Shaping a minibinder against a glutaredoxin-like protein

A protein surface that mixes charges with aromatic and aliphatic side chains poses a double problem. A binder must cover the nonpolar patches while supplying partners for the polar groups it takes away from water. The site considered here, on a glutaredoxin-like protein from Eumetazoa, had this mixed character, and the binder was a helical miniprotein of 74 residues. All structures, and all reported gains, losses and ties, were computed rather than measured.

Target sequence: MLLSQKPRLFRQFCSRKFRPVLTLFTKDQCPLCDEAKEALEPYKHRFELQEVDITAPENKVWFERYKYDIPVFHLNGQFLMMHRVNATLLEKHLNRSQ

Starting binder: GKSIEEMSLDELMEEIGRTKEKIWDLLEAKGSEKARKIVEKALRKLRGYLMNSPEGARERLRILREIKKLVEAQ

This is the structural model for those sequences.
Amino acid sequence: MLLSQKPRLFRQFCSRKFRPVLTLFTKDQCPLCDEAKEALEPYKHRFELQEVDITAPENKVWFERYKYDIPVFHLNGQFLMMHRVNATLLEKHLNRSQ
Amino acid sequence: GKSIEEMSLDELMEEIGRTKEKIWDLLEAKGSEKARKIVEKALRKLRGYLMNSPEGARERLRILREIKKLVEAQ
């Protein structure tokens, strides 16, 4: 099938859509994190959401860093915002990522 | 740049986050155990300030900038 057989490099180049990765640092039972996910809903098509549970044993560095600040957001590995979604800031950086 | 007094709440929250990230980066690069404990204690106290209040956010940013200077001096 021609659609499924496109060269990997060509497919990557033509789609251009490695959507930016938005990382949400969160935990179970986090009402502010739940609110943040609702606020992200209008933008879900513009990024890939990656959730990091800071209470997981492998994430002790993130727990120490962010335990007082969750939800915390990184865009493509860079700190973006914390505590709540700032829609104006998010839109600005998503537009830049195109 | 803008002074703290001229920043909107959104700008203050962004600058607070950036300043905290810089503090953490400095601690990872060169922070002593004593410096880490000082910063941890200070950050714990700051969580009591209301982030959605412009004046609370200004005070947090002022404190964070002083903490950054202390860590830079380590």
């Amino acid at each position: 099938m021609l659609l499924s057989q496109k060269p990997r490099l060509f497919r990557q180049f033509c789609s251009r859509k490695f959507r930016p990765v938005l990382t949400l640092f969160t935990k179970d039972q986090c009402p502010l994190c739940d609110e943040a996910k609702e606020a992200l809903e209008p933008y879900k098509h513009r990024f890939e959401l990656q959730e990091v549970d800071i209470t997981a044993p492998e994430n002790k560095v993130w727990f120490e860093r962010y335990k007082y600040d969750i939800p915390v957001f990184h865009l493509n590995g860079q700190f973006l915002m914390m505590h709540r979604v700032n829609a104006t800031l998010l839109e600005k950086h998503l537009n830049r990522s195109q | 740049g803008k002074s703290i007094e001229e920043m909107s709440l959104d700008e203050l929250m962004e600058e607070i986050g950036r300043t905290k990230e810089k503090i953490w980066d400095l601690l990872e690069a060169k922070g002593s155990e004593k410096a880490r404990k000082i910063v941890e204690k200070a950050l714990r106290k700051l969580r009591g300030y209301l982030m959605n209040s412009p004046e609370g956010a200004r005070e947090r940013l002022r404190i964070l900038r002083e903490i950054k200077k202390l860590v830079e001096a380590q």

Binder helix 1 faced target R65, Y66, D69, F79, M82, R84 and L89, while helix 2 met target K67 and Y68, and the following loop reached target H83. Each candidate carried one or more binder substitutions and was compared with the running best, initially the starting design.

Candidate 1 carried R44W in helix 2, where the arginine had packed against target Y68. With R44W in place, predicted binding fell, and the starting design was kept. The variant had no reliable docked structure, so its contacts could not be read. A rigid indole may have fitted beside the tyrosine less easily than a flexible arginine.

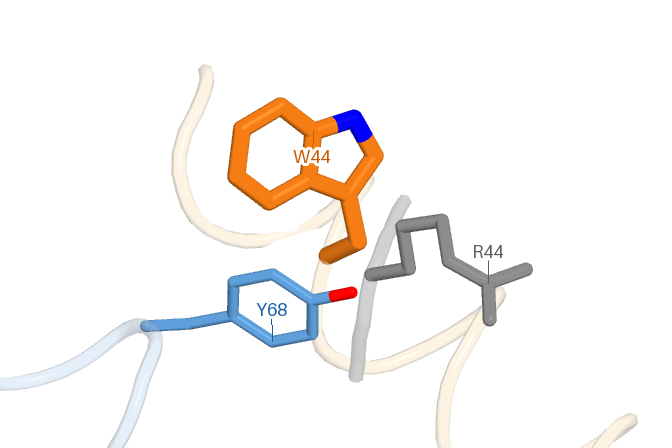
R44W beside target Y68, with the old side chain in gray, the new one in orange and the target in blue. In every panel, a dashed line is a polar contact in that particular model; the text counts only contacts that most of the models share.

Candidate 2 carried D10N+E40D. In helix 1, D10 had formed a salt bridge with target R84; in helix 2, E40 had paired with target K67 and hydrogen-bonded to Y68. The substitutions yielded a binder predicted to grip more firmly, which became the running best. N10 only grazed target N86, whereas D40 kept its predecessor's interactions and also packed against Y68. Binder K20 gained packing on target D69. The shorter acid may have fitted more snugly, but neither substitution was tested alone.

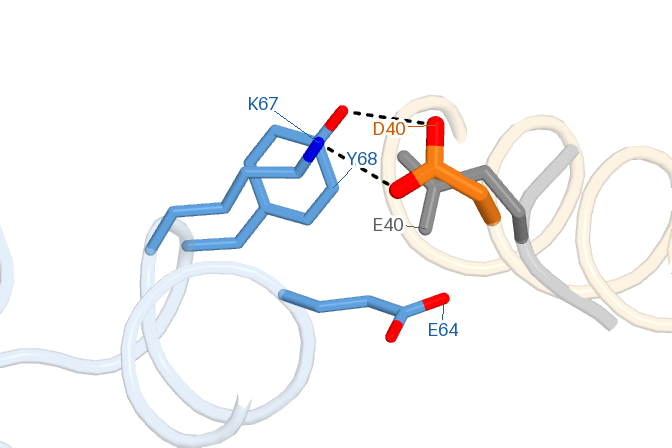
E40D with target E64, K67 and Y68.

Candidate 3 carried K20H+E21Y+R36N. In helix 1, K20 had formed a salt bridge with target D69, while E21 had paired with target R65, hydrogen-bonded to Y66 and packed against Y66 and F79. In helix 2, R36 had paired with target E64. With these included, the binder was expected to underperform the running best by far, and it was dropped. No dependable pose emerged. Removing so many complementary charges was a plausible cause, though the blame could not be divided.

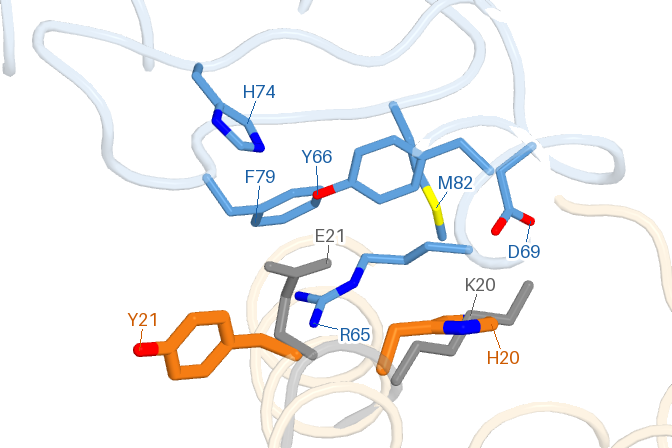
E21Y and K20H laid onto the earlier design's pose, with target R65, Y66, D69, H74, F79 and M82.

Candidate 4 carried L43F in helix 2, where the leucine had rested against target Y68. L43F probably improved binding, according to the prediction, and was carried forward. The phenylalanine also packed on Y68, perhaps offering the ring a broader surface. Elsewhere, binder N10 gained a hydrogen bond to target R84, binder I16 lost contact with target M82, and binder D40 came close to the like charge of target E64.

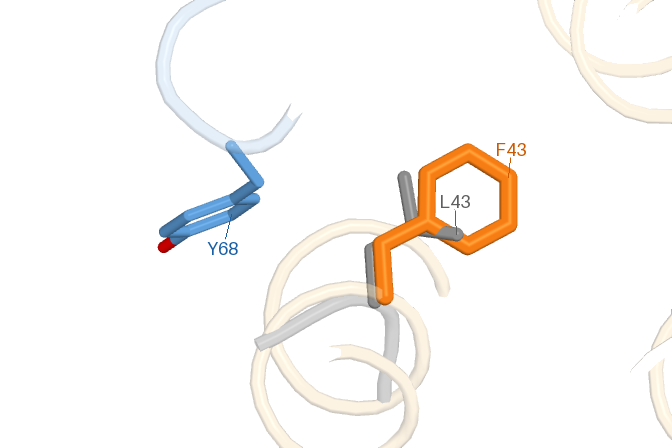
L43F beside target Y68.

Candidate 5 carried M51L in the loop after helix 2. The methionine had touched target H83 at the start but had no steady contact in the running best. With M51L in place, predicted binding rose, and the leucine was kept. It packed against H83, suggesting that a branched, less flexible side chain settled more readily on the histidine ring.

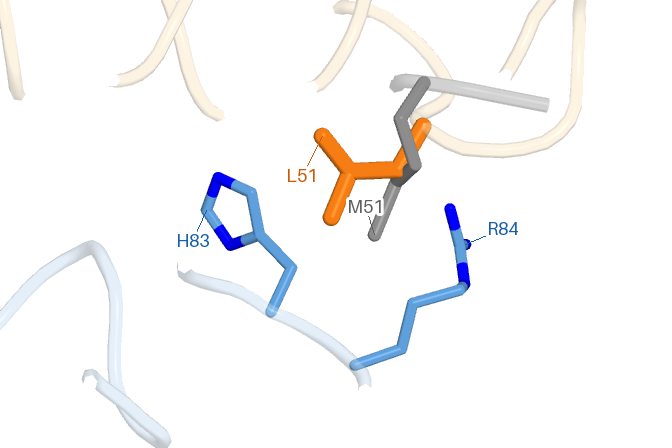
M51L with target H83 and R84.

Candidate 6 carried R18E in helix 1, where the arginine had only brushed target F79. R18E yielded a binder predicted to grip about as firmly as the running best, which stayed unchanged. The glutamate brushed F79 just as lightly. The position probably lay too far toward the rim for a charge reversal to matter.

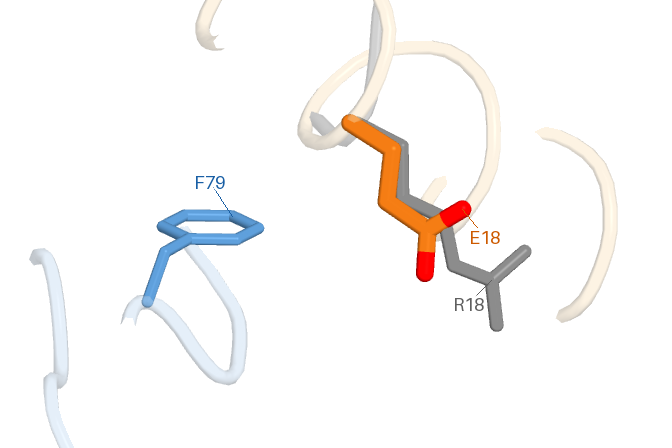
R18E near target F79.

Candidate 7 carried L27V+R60H+I63D. L27 in helix 1 and I63 in helix 3 had no steady target contact, and R60 in helix 3 had just reached target H83. With these included, the binder was expected to outbind the running best, and it took over that role. None of the new residues held a steady contact. Binder K20 gained packing on target M82, and binder R36 paired with target E64, while binder W24, F43 and L51 lost their packing on target E64, Y68 and H83, respectively. These mixed shifts did not explain the gain.

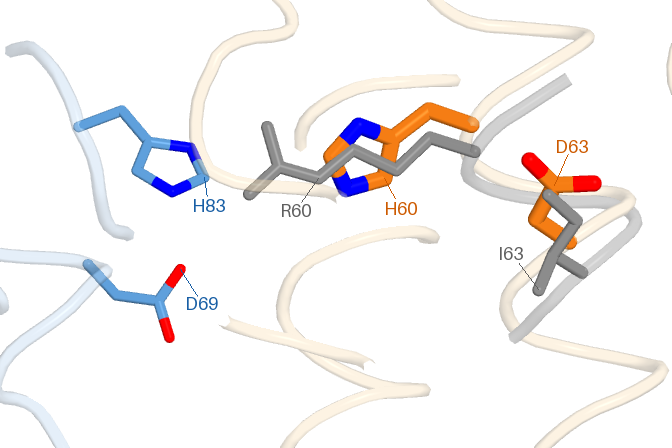
R60H and I63D with target D69 and H83.

Candidate 8 carried E14Y+G17Y+K20N+W24Q, all in helix 1. E14 had packed on target L89, G17 had skimmed target F79 and M82, and K20 had engaged target D69 and M82. W24 had lain against target R65 and hydrogen-bonded to its backbone. The set probably impaired binding severely, by the computed estimate, and was discarded. The complex could not be modelled with confidence. Crowding at position 17 or loss of the lysine and tryptophan contacts could each have contributed.

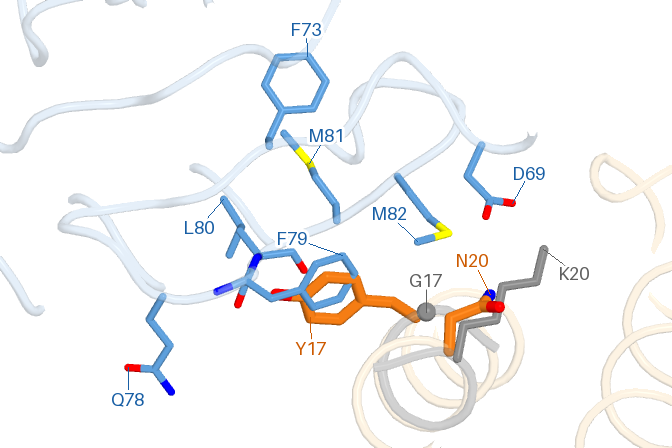
G17Y and K20N laid onto the earlier design's pose, with target D69, F73, Q78, F79, L80, M81 and M82.

Candidate 9 carried R44L+N52W. R44 had packed against target Y68, and N52, in the loop, had made glancing contact with target R84. With both in place, predicted binding fell sharply, and neither was kept. There was no trustworthy pose to inspect. Leucine may have lacked arginine's reach, or tryptophan may have crowded the loop.

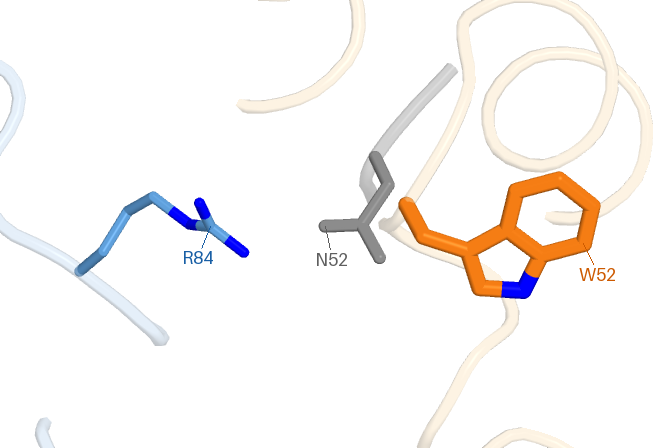
N52W laid onto the earlier design's pose, with target R84.

Candidate 10 carried N10D+E21Q. N10 had grazed target N86, and E21 had held its salt bridge to target R65 alongside contacts with Y66 and F79. The pair yielded a binder predicted to grip far less firmly, and it was set aside. D10 still grazed N86. Q21 hydrogen-bonded to R65 and Y66 and packed on F79, but lacked the salt bridge and the packing on Y66. Added packing by binder I16, W24 and F43 did not compensate. The lost charge at position 21 was the likelier cause, although it was not isolated.

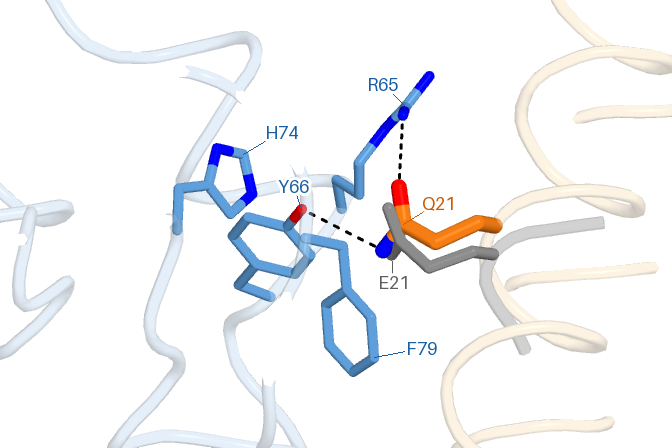
E21Q with target R65, Y66, H74 and F79.

Candidate 11 carried E21L+F43Y. E21 had engaged target R65, Y66 and F79, while F43 by then touched target Y68 and D69 only lightly. With these included, the binder was expected to trail far behind the running best, and it was not pursued. Its placement on the target was uncertain. Leucine could offer neither a salt bridge nor a hydrogen bond, which fitted a need for glutamate here, but the added hydroxyl at position 43 may also have hurt.

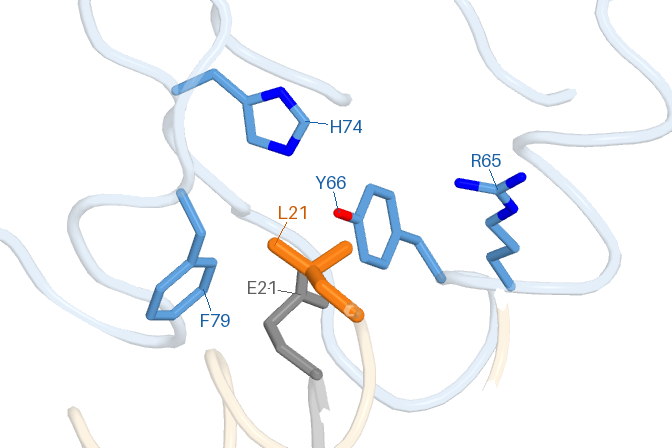
E21L with target R65, Y66, H74 and F79.

Candidate 12 carried R44W again, now in the updated binder, where the arginine still packed on target Y68. By the prediction, R44W probably impaired binding greatly, and the arginine stayed. Once more, no reliable pose was found. Tryptophan had now lost ground in two backgrounds, suggesting that this spot wanted arginine's shape or charge more than aromatic bulk.

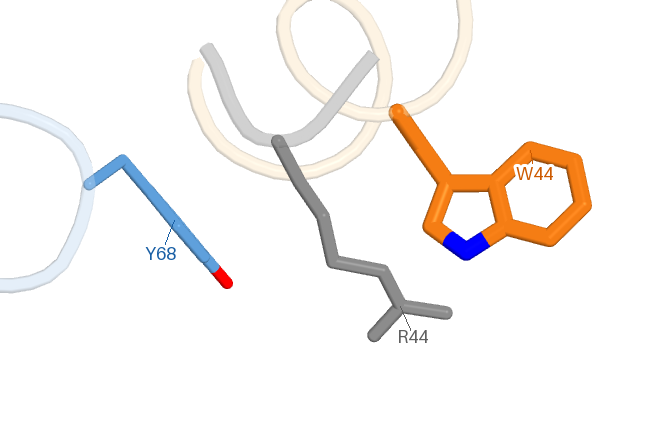
R44W laid onto the earlier design's pose, with target Y68.

Candidate 13 carried R47S in helix 2, where the arginine had also packed on target Y68. With R47S in place, predicted binding stayed about level, and the running best was retained. Serine still contacted Y68, so the long arm and positive charge at position 47 apparently added little.

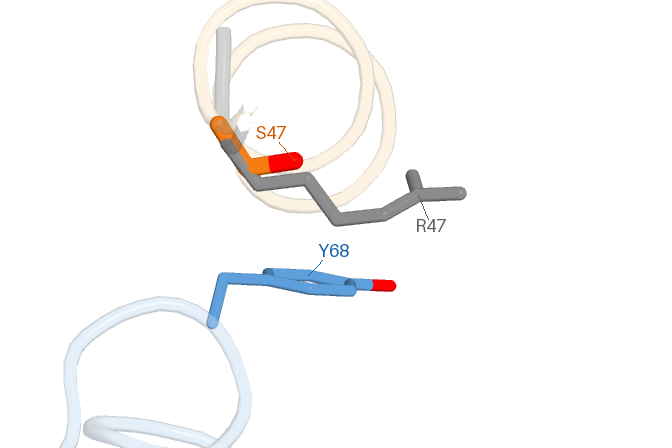
R47S beside target Y68.

Candidate 14 carried D25P in helix 1, where the aspartate had formed a salt bridge with target R65. D25P yielded a binder predicted to grip much less firmly, and it was rejected. Proline made no steady target contact, and binder E21 also lost its salt bridge to R65, although binder W24 gained packing on target E64. Proline lacks the amide hydrogen needed within a helix, so backbone distortion may have compounded the missing charge.

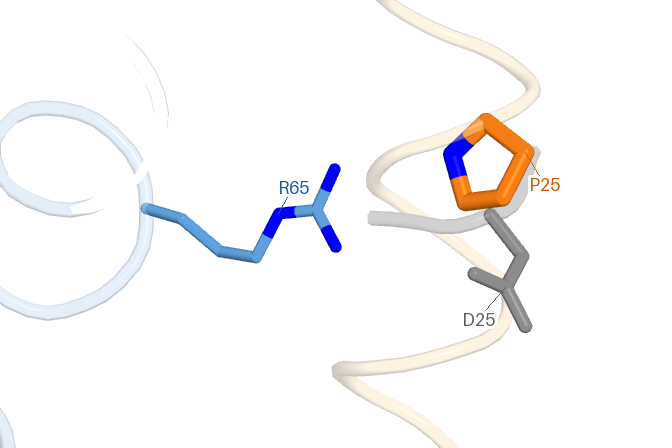
D25P near target R65.

Candidate 15 carried W24F in helix 1. The tryptophan had packed against target R65 and hydrogen-bonded to its backbone. With W24F included, the binder was expected to underperform the running best by a wide margin, so tryptophan remained. Phenylalanine preserved the packing but had no ring NH to donate a hydrogen bond, and binder R36 lost its salt bridge to target E64. The indole's donor and larger face probably mattered beyond aromaticity alone.

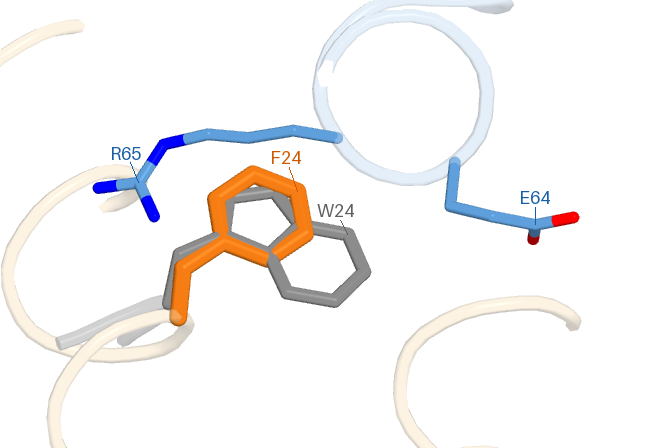
W24F with target E64 and R65.

Candidate 16 carried R36L in helix 2, where the arginine had paired with target E64. R36L probably made little difference to predicted binding, and it was not adopted. Leucine held no steady contact, while binder W24 and L51 regained packing on target E64 and H83, respectively. The salt bridge was either worth little or offset by that packing, which made it an unlikely explanation for the W24F result.

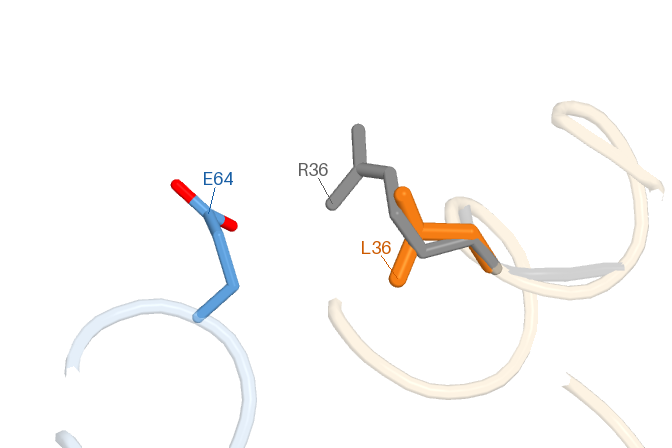
R36L near target E64.

Candidate 17 carried R47S+E55R+L64A+L70E. R47 had packed on target Y68, while binder E55, L64 and L70, all in helix 3, had no steady target contact. With these in place, predicted binding rose, and the candidate became the running best. S47 only grazed Y68, the helix 3 positions still made no steady contact, and binder L51 packed on target H83 again. Since R47S alone had been neutral, helix 3 may have acted indirectly, but the contacts did not establish how.

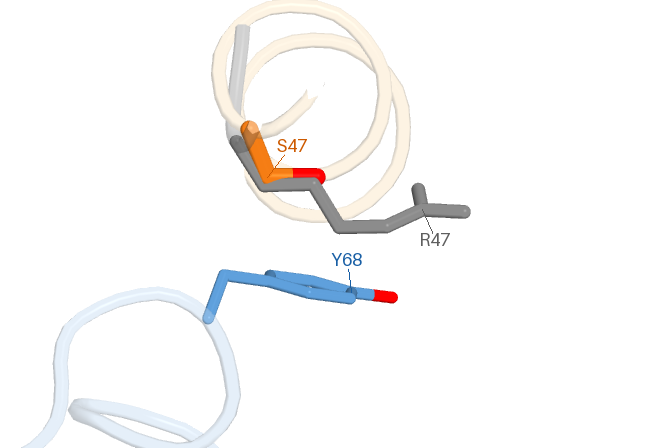
R47S with target Y68.

Candidate 17 was the best design overall, with a confidently modelled interface and far better predicted binding than the start. It had accumulated D10N+L27V+E40D+L43F+R47S+M51L+E55R+R60H+I63D+L64A+L70E.

Final binder: GKSIEEMSLNELMEEIGRTKEKIWDLVEAKGSEKARKIVDKAFRKLSGYLLNSPRGAREHLRDAREIKKEVEAQ

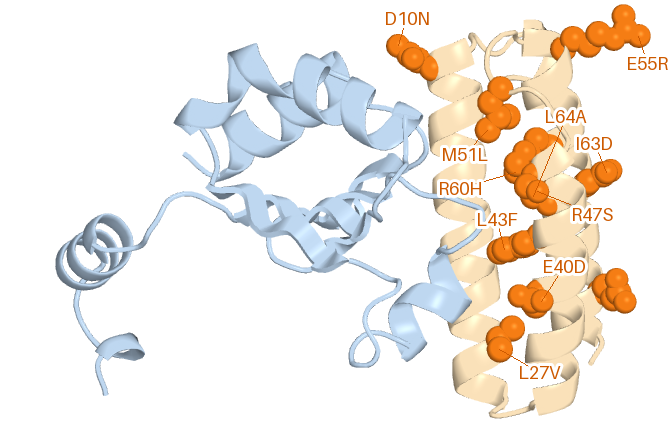
The final complex, with the target in pale blue, the binder in pale orange and side chains that differ from the start as orange spheres.

The predictions favored an acidic cluster on helix 1, with binder E21, D25 and E28 all pairing with target R65 and E21 also engaging Y66 and F79. Beside it, they favored tryptophan at position 24, which could both pack against R65 and donate a hydrogen bond to its backbone. Binder K20 served target D69 with its charge and M82 with its hydrocarbon chain, though it was never changed alone. Binder M13 and E14 extended the packing to target H83, R84 and L89.

On helix 2, the favored designs had aspartate at position 40 to meet target K67 and Y68, arginine at 44 against Y68, and phenylalanine at 43, although its direct packing did not persist. In the loop, leucine at 51 suited target H83, and its backbone hydrogen-bonded to R84 in the final model. Positions 18, 36 and 47 tolerated the replacements tried. The predictions argued against tryptophan at 44, phenylalanine at 24, proline at 25 and every combination that removed the negative charge at 21.